Reshaping a nanobody against a Flavobacteriales HMA domain

The starting design is a 118-residue nanobody that rests its CDR2 and CDR3 loops against an HMA domain-containing protein from a Flavobacteriales bacterium. All structures and binding effects described here are computed, not measured. Residues are numbered sequentially along each chain rather than by an antibody scheme.

Target: MFSRLFHKGVWIALVLCSTVPVAAQEGRHQVQAVVDGVRSPQHAHQAAVLIRQLPGVDMGRVDHNTRNLLLHLDPASPVTQAQLEQVIAPLGMSLRCYRRGPIDGTPFRHLDPRTCGQAPADR

Starting nanobody: EVQLVESGGGLVQPGGSLRLSCAASGYTFSDLALGWYRQAPGKGREFVAAILTNGATLYADSVKGRFTISRDNSKNTVYLQMNSLRAEDTAVYYCAAIRNSPNPRLYWGQGTQVTVSS

A model of the two together, with the target as the first chain:
């Protein structure tokens, strides 16, 4: 009985080194969207500064050339698309093709601003 | 570095009000985003409210309409006005700050206890 529990000294050391709560690390989410109204790299930077202040965000960027927004955030973060839009609207920006989901190791791929859920402007 | 000191916690009856304060030092206050989180016994820490460097505010749905976050940059202080308190608001409340940077770093106060009981 105690011989299996007697490994606690060794197992506690191994547990402290090897059993970080995996769910908290694997549970991180990303947000991806296309940003309309980005006029320059400096303008994109202004948006990035604000979105990095949102609750539970540990990475945020806005890319002027690709028009993509990317956040990494806690899955418990209350940030919604509406709140994100509220924060960037004073910069003359808006979002399309918003998606949020768990980070699962899939390679990052930019959304195409011309095709992500927008009808062609033929009329 | 950024230091945060909370005050104003205590015991209050349901339906009562309480005002929390958090004094910040060690960094330019106007460049901090500030917020409040809370942790009830046996639960994880949850978001309550935030106020960004541009003054924008965000609230958890559970506190909208009852709690108001504000900041006074002249006093380096963020406030949480809590009205219509309920038993489920009982928690340790933590002041939090984010330095405005490409890799945001979160700083925490030591917490102040709020207890809502009859």
């Amino acid at each position: 009985m105690f011989s299996r529990l007697f490994h606690k000294g060794v197992w506690i050391a191994l547990v402290l080194c090897s059993t970080v709560p995996v769910a908290a690390q694997e549970g991180r989410h990303q947000v991806q969207a296309v940003v309309d109204g980005v006029r320059s790299p400096q303008h994109a930077h202004q948006a990035a500064v604000l979105i990095r202040q949102l609750p539970g965000v540990d990475m945020g960027r806005v890319d002027h050339n690709t028009r993509n927004l990317l956040l990494h955030l806690d899955p418990a973060s209350p940030v919604t698309q509406a709140q994100l839009e509220q924060v960037i609207a004073p910069l003359g920006m808006s979002l399309r093709c918003y998606r949020r989901g768990p980070i699962d190791g899939t390679p990052f791929r930019h959304l195409d601003p011309r095709t992500c859920g927008q009808a062609p402007a033929d009329r | 570095e950024v230091q945060l000191v909370e005050s104003g916690g205590g015991l209050v009856q349901p339906g009562g009000s309480l005002r929390l304060s958090c004094a910040a030092s060690g960094y330019t206050f106007s460049d901090l985003a500030l917020g409040w989180y809370r942790q009830a016994p046996g639960k994880g820490r949850e978001f309550v409210a935030a106020i960004l460097t541009n003054g924008a505010t965000l609230y958890a749905d559970s506190v909208k309409g009852r709690f108001t976050i504000s900041r006074d940059n002249s006093k380096n202080t963020v406030y949480l006005q809590m009205n219509s308190l309920r038993a489920e608001d009982t928690a340790v409340y933590y002041c939090a700050a984010i330095r405005n940077s490409p890799n945001p770093r979160l700083y925490w106060g030591q917490g102040t206890q709020v207890t809502v009981s009859s």

The nanobody gathers around target Q53, a helix residue. T53 in CDR2 hydrogen bonds to it, while A33 in CDR1, L52 in CDR2 and I98 in CDR3 pack against it. CDR2 also reaches target L50, L54, Q83 and V87. On the other side, P104 in CDR3 lies against target R52 and D58, and framework F47 covers target P55 and P78. Each mutant is built on the baseline, the best design so far, and compared with it. Every replacement is in the nanobody.

The first mutant combines A33Q in CDR1 with S101Y in CDR3 and is predicted to weaken binding greatly. A33 had packed on target Q53, and S101 had only grazed target R52. No reliable pose emerges, so crowding by the two larger side chains is only a possible explanation.

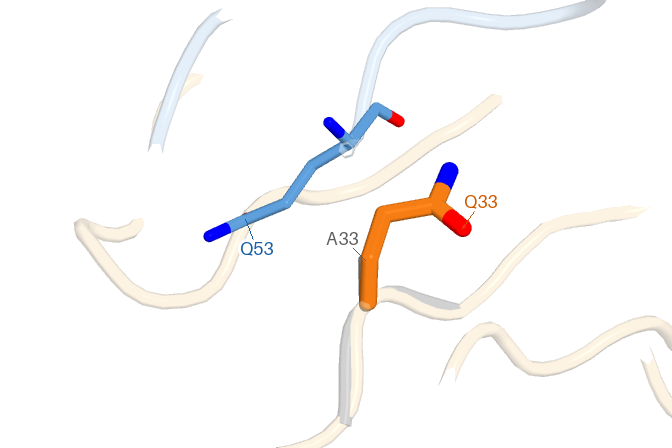
A33Q beside target Q53, overlaid on the baseline pose, with the old side chain gray, the new one orange and target residues blue. In every panel, a dashed line is a polar contact in that particular model; only those that persist from model to model count as bonds in the text.

With A33S, S101T and P104A, the modelled interface deteriorates. Serine keeps the packing on target Q53 and adds a hydrogen bond to its backbone. However, T101 makes no steady contact, and A104 loses the proline's packing on target R52 and D58. The losses in CDR3 may outweigh the new bond.

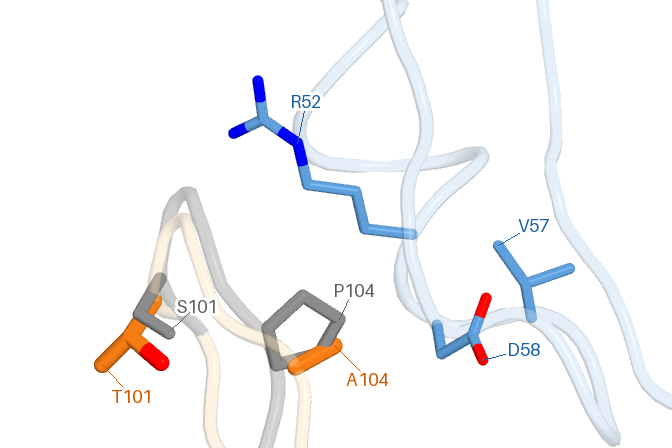
P104A and S101T near target R52, V57 and D58.

Pairing L58K in CDR2 with I98E in CDR3 is predicted to be very harmful. The leucine had packed on target L54 and Q83, and the isoleucine on target Q53. The mutant has no dependable pose, perhaps because burying charges in place of these hydrocarbons means stripping away their water.

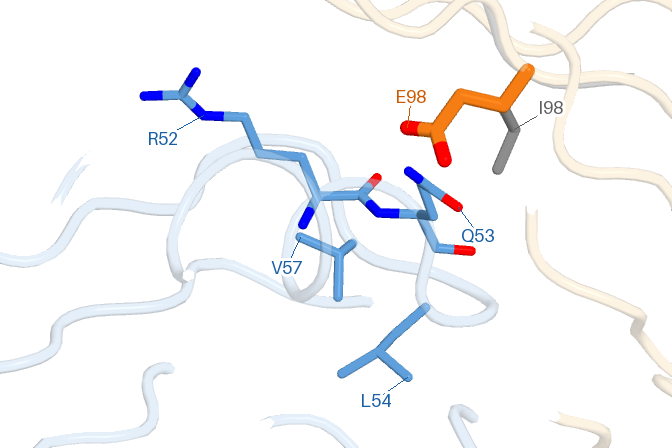
I98E overlaid on the baseline pose, with target R52, Q53, L54 and V57.

The mutant carrying N54Y, S101R and P104F is expected to be a much weaker binder. N54 had rested on target L50, while S101 and P104 lay by target R52. All three side chains grow, and the new arginine could repel the target's, but the docking is too uncertain to identify a cause.

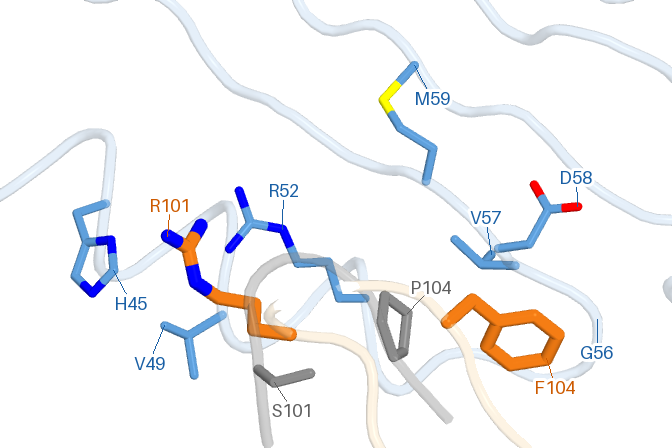
P104F and S101R overlaid on the baseline pose, near target V49, R52 and D58.

L52I with L58F, both in CDR2, is predicted to be harmless but brings no gain. I52 keeps the contacts with target Q53 and V87 and adds target L54. F58 retains target L54 and Q83 and reaches target V87. This largely nonpolar patch seems to accept the hydrophobic pair without rewarding the extra contact. The baseline stays.

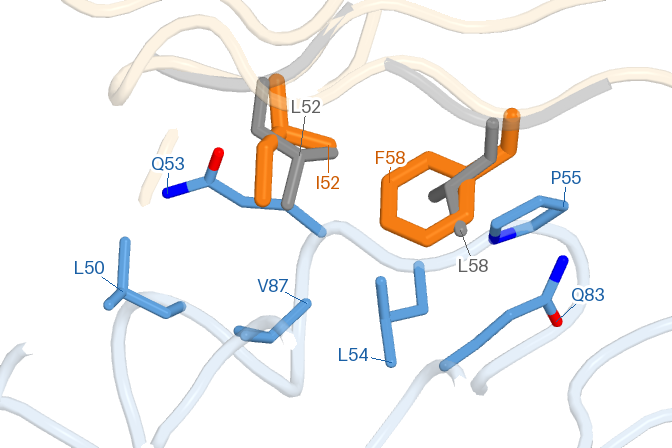
L58F and L52I among target Q53, L54, Q83 and V87.

Next come T53Y, L58S and P102W, which together are far inferior by the score and yield no trustworthy pose. T53 had bonded to target Q53 through both backbone and side chain, an arrangement tyrosine is unlikely to copy. Serine offers less surface than L58 had laid on target L54 and Q83, and tryptophan adds bulk where P102 had just brushed target R52.

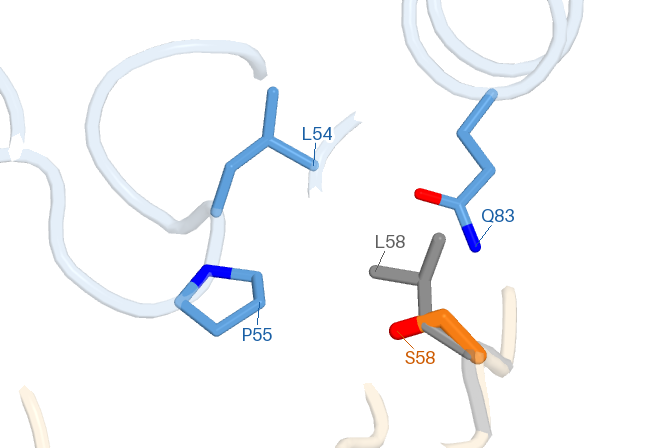
L58S overlaid on the baseline pose, with target L54, P55 and Q83.

L52F together with T53I is predicted to weaken binding sharply, and the model cannot place the nanobody with confidence. Both original residues had contacted target Q53. Isoleucine branches like threonine but lacks its hydroxyl, so a lost hydrogen bond is a plausible cause, though the larger ring at 52 may contribute.

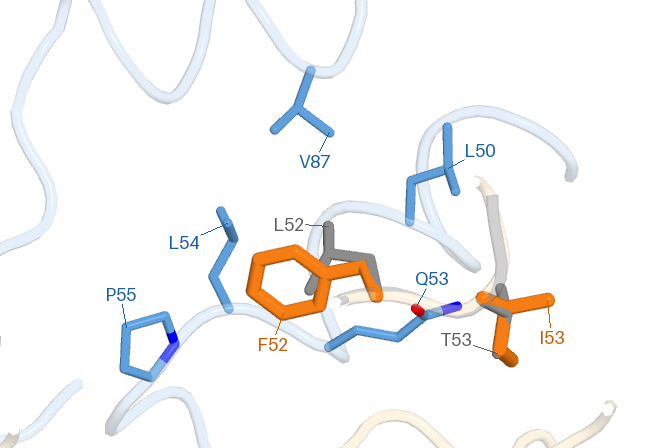
L52F and T53I overlaid on the baseline pose, near target L50, Q53, L54 and V87.

The modelled interface deteriorates severely under L52D, N54R and N100K, leaving no settled pose. L52 had packed on target Q53 and V87, N54 on target L50, and N100 in CDR3 had skimmed target V49 and Q53. These neighbors are all uncharged and probably offer three new charges little compensation.

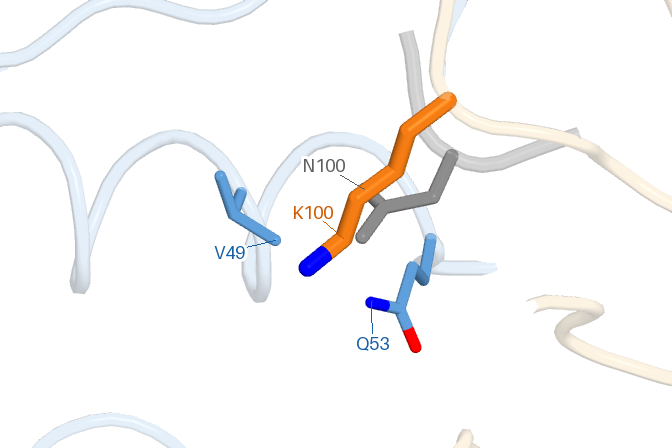
N100K overlaid on the baseline pose, beside target V49 and Q53.

Combining L52F with I98N gives a mutant expected to be a weaker binder. F52 keeps target Q53 and V87 and adds target L54, whereas N98 only brushes target R52 and Q53, giving up the isoleucine's packing. Since phenylalanine can evidently dock here, T53I becomes the likelier source of the earlier lost pose.

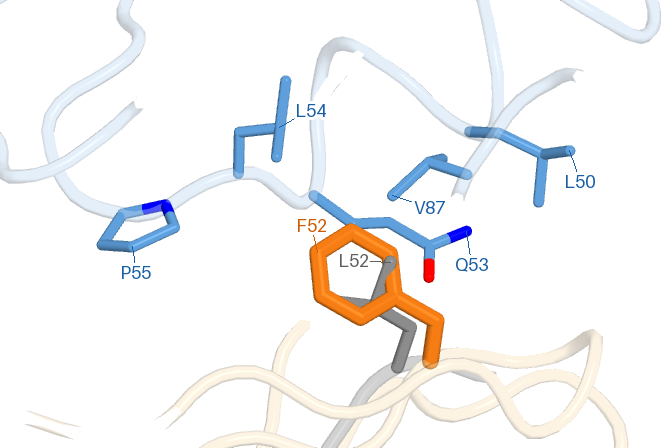
L52F with target L50, Q53, L54, P55 and V87.

N103H and L106R, both in CDR3, are predicted to strengthen binding. Neither original residue had a steady target contact. Now H103 packs on the target's strand residue M59, while R106 lies against target G56 and hydrogen bonds to the backbone of target V57. Arginine's length and hydrogen bond donors suit an exposed loop backbone, although the gain belongs to the pair. This mutant becomes the baseline.

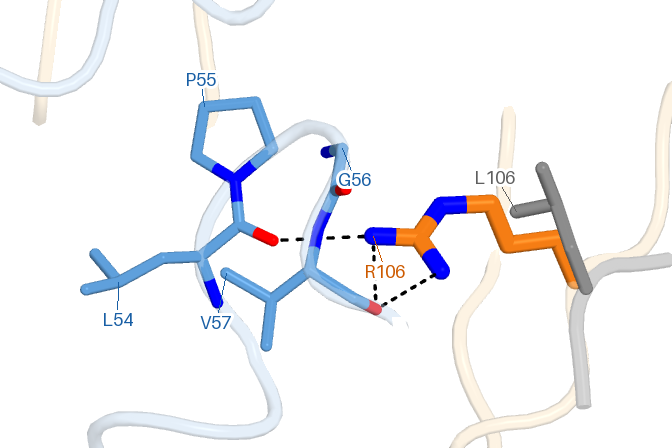
L106R beside target L54, P55, G56 and V57.

On this background, N54Y, L58I and P102Y are predicted to be strongly harmful. N54 had packed on target L50 and L58 on target L54 and Q83, while P102 lightly touched target R52, D58, M59 and G60. No convincing pose results. Either tyrosine might be too large, or isoleucine's branching might fit poorly.

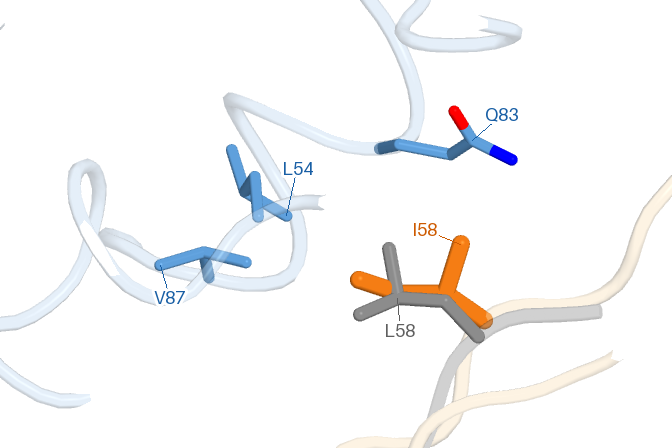
L58I near target L54, Q83 and V87.

P104A with R106A is inferior by the score. A104 gives up the packing on target D58 and scarcely reaches target R52, and A106 loses both target G56 and V57. The effect spreads: N100 loses a hydrogen bond to the backbone of target V49, and H103 leaves target M59. Proline's rigidity and arginine's reach may help hold the whole loop in place.

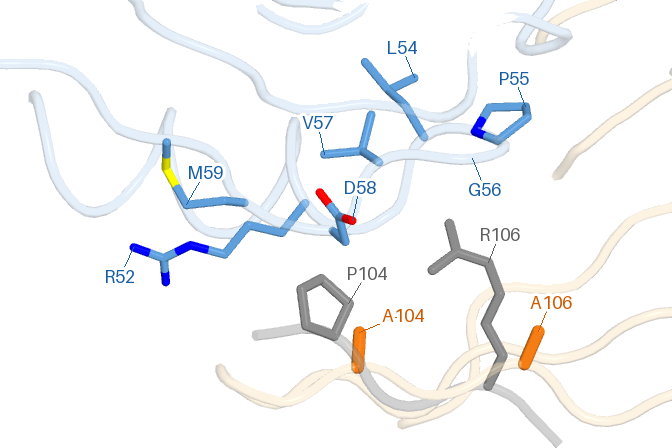
P104A and R106A along target R52, G56, V57 and D58.

A mutant with L52D, L58Y and R106Y is expected to bind far more weakly and has no reliable pose. The two leucines had covered a patch that includes target L54 and V87, and R106 had bonded to the backbone of target V57. Aspartate seems ill suited to that patch, and tyrosine may be unable to reproduce the arginine's bond.

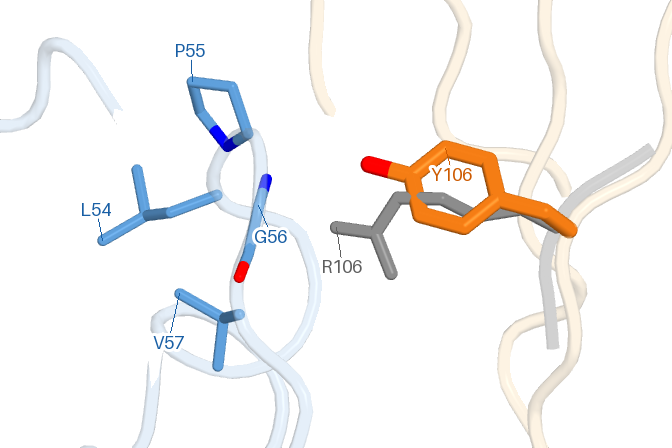
R106Y overlaid on the baseline pose, with target L54, P55, G56 and V57.

When L52G is joined by R106V, the modelled interface deteriorates drastically and the docking becomes uncertain. Glycine removes the side chain that packed on target Q53 and V87, and valine cannot donate arginine's hydrogen bond to target V57. Because other designs dock without R106, the gap at 52 is the stronger suspect.

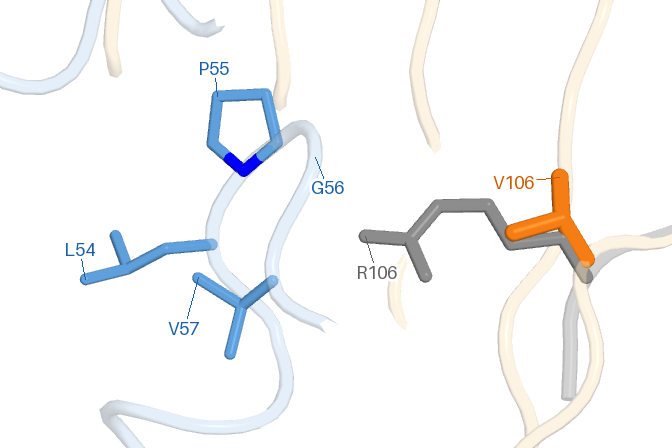
R106V overlaid on the baseline pose, near target P55, G56 and V57.

With A56I in CDR2 and I98W and P102D in CDR3, the modelled interface improves. I56 packs on target V87, where alanine had no steady contact. I98 had only grazed target R52 and Q53 in this baseline, but W98 packs on target P55 and hydrogen bonds to the backbone of target Q53, a dual role that suits tryptophan's broad ring and NH group. D102 turns proline's faint contacts into a salt bridge with target R52.

Nearby, H103 trades its packing on target M59 for a backbone-to-backbone hydrogen bond with target D58, and P104 loses contact with target R52. Each replacement gains a chemically suitable partner, so none can take sole credit. All three join the baseline.

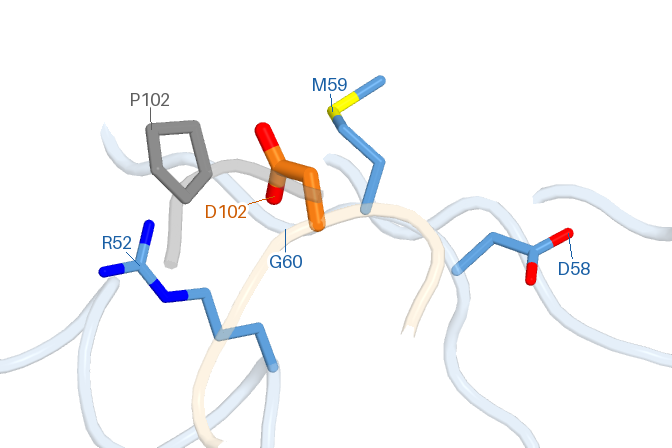
P102D with target R52, D58, M59 and G60.

L58F paired with P104R is predicted to weaken binding substantially. Position 58 moves from target P55 and Q83 to target L54, Q83 and V87. R104 gives up proline's packing on target D58 and sits near the like charge of target R28. Although I56 gains target Q86, the backbones of T57 and Y59 lose their hydrogen bonds to target Q86 and Q83, and W98 leaves target P55. L58F was tolerated alongside L52I, which points toward the arginine, but the background has changed since then.

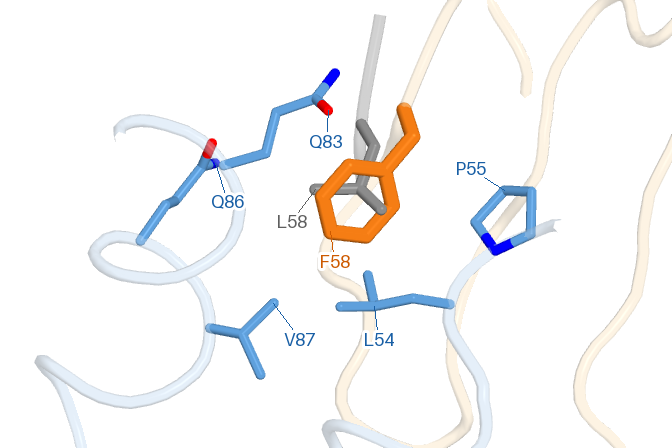
L58F among target L54, P55, Q83, Q86 and V87.

T57Y in CDR2 and R106I in CDR3 prove far inferior by the score, with no credible pose. Isoleucine cannot supply R106's hydrogen bond to target V57. T57 had bonded to target Q86 through its backbone, which tyrosine could also do, so the old contacts do not fully explain so large a drop.

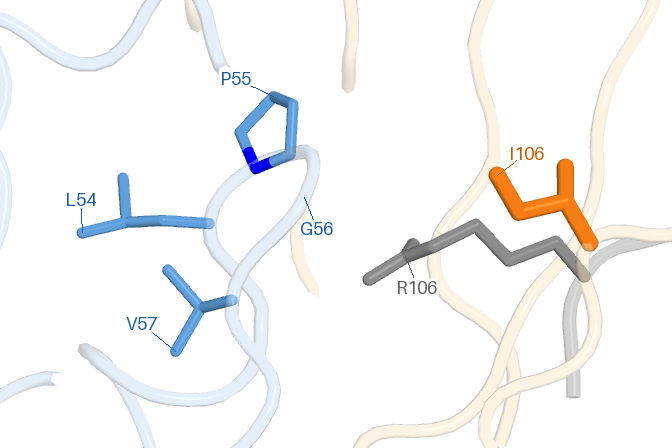
R106I overlaid on the baseline pose, beside target P55, G56 and V57.

Restoring three starting residues with W98I, H103N and R106L is predicted to be harmful. I98 packs on target Q53 but lacks tryptophan's hydrogen bond and its contact with target P55, and neither N103 nor L106 holds a steady contact. The pose shifts: I56 gains target Q86 and P104 regains target R52, while Y59 loses its bond to target Q83 and N100 its packing on target Q53. The three reverted positions appear to matter as a group, even with I56 and D102 present.

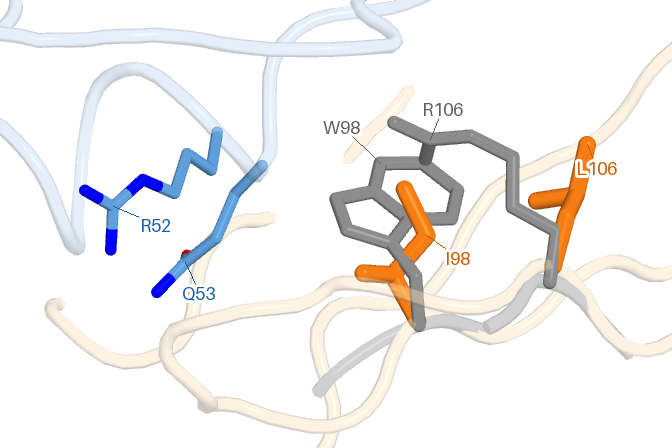
W98I and R106L with target R52 and Q53, the baseline nanobody overlaid on the mutant's pose.

The best design overall carries A56I, I98W, P102D, N103H and L106R. Its modelled interface is confident, and it is expected to be a much stronger binder than the starting nanobody.

Final nanobody: EVQLVESGGGLVQPGGSLRLSCAASGYTFSDLALGWYRQAPGKGREFVAAILTNGITLYADSVKGRFTISRDNSKNTVYLQMNSLRAEDTAVYYCAAWRNSDHPRRYWGQGTQVTVSS

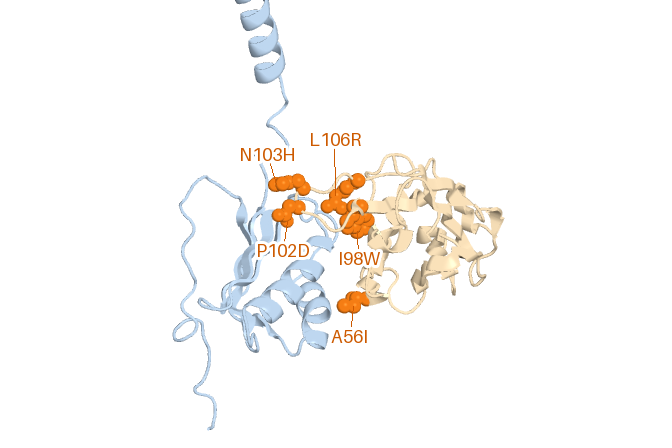
The final complex, with the target pale blue, the nanobody pale orange and side chains that differ from the start as orange spheres.

The predictions favor a binder that surrounds target Q53 with a small hydrogen-bonding residue at 53, a hydrophobic one at 52 and tryptophan at 98. The nonpolar surface formed by target L54, P55, P78 and V87 suits hydrophobic partners such as F47, L52, I56 and L58. N54 rests on target L50, and the CDR2 backbone at 57 and 59 bonds to target Q86 and Q83.

In CDR3, the predictions favor an acidic residue at 102 facing target R52, histidine at 103 and proline at 104 along target D58, and arginine at 106 reaching the backbone of target V57. They disfavor charges at 52, 58 and 98, removing the side chain at 52, losing the threonine at 53, enlarging 54 and replacing P104, especially with a positive charge near target R28. Because every mutant combines replacements, these preferences are inferences from groups of changes.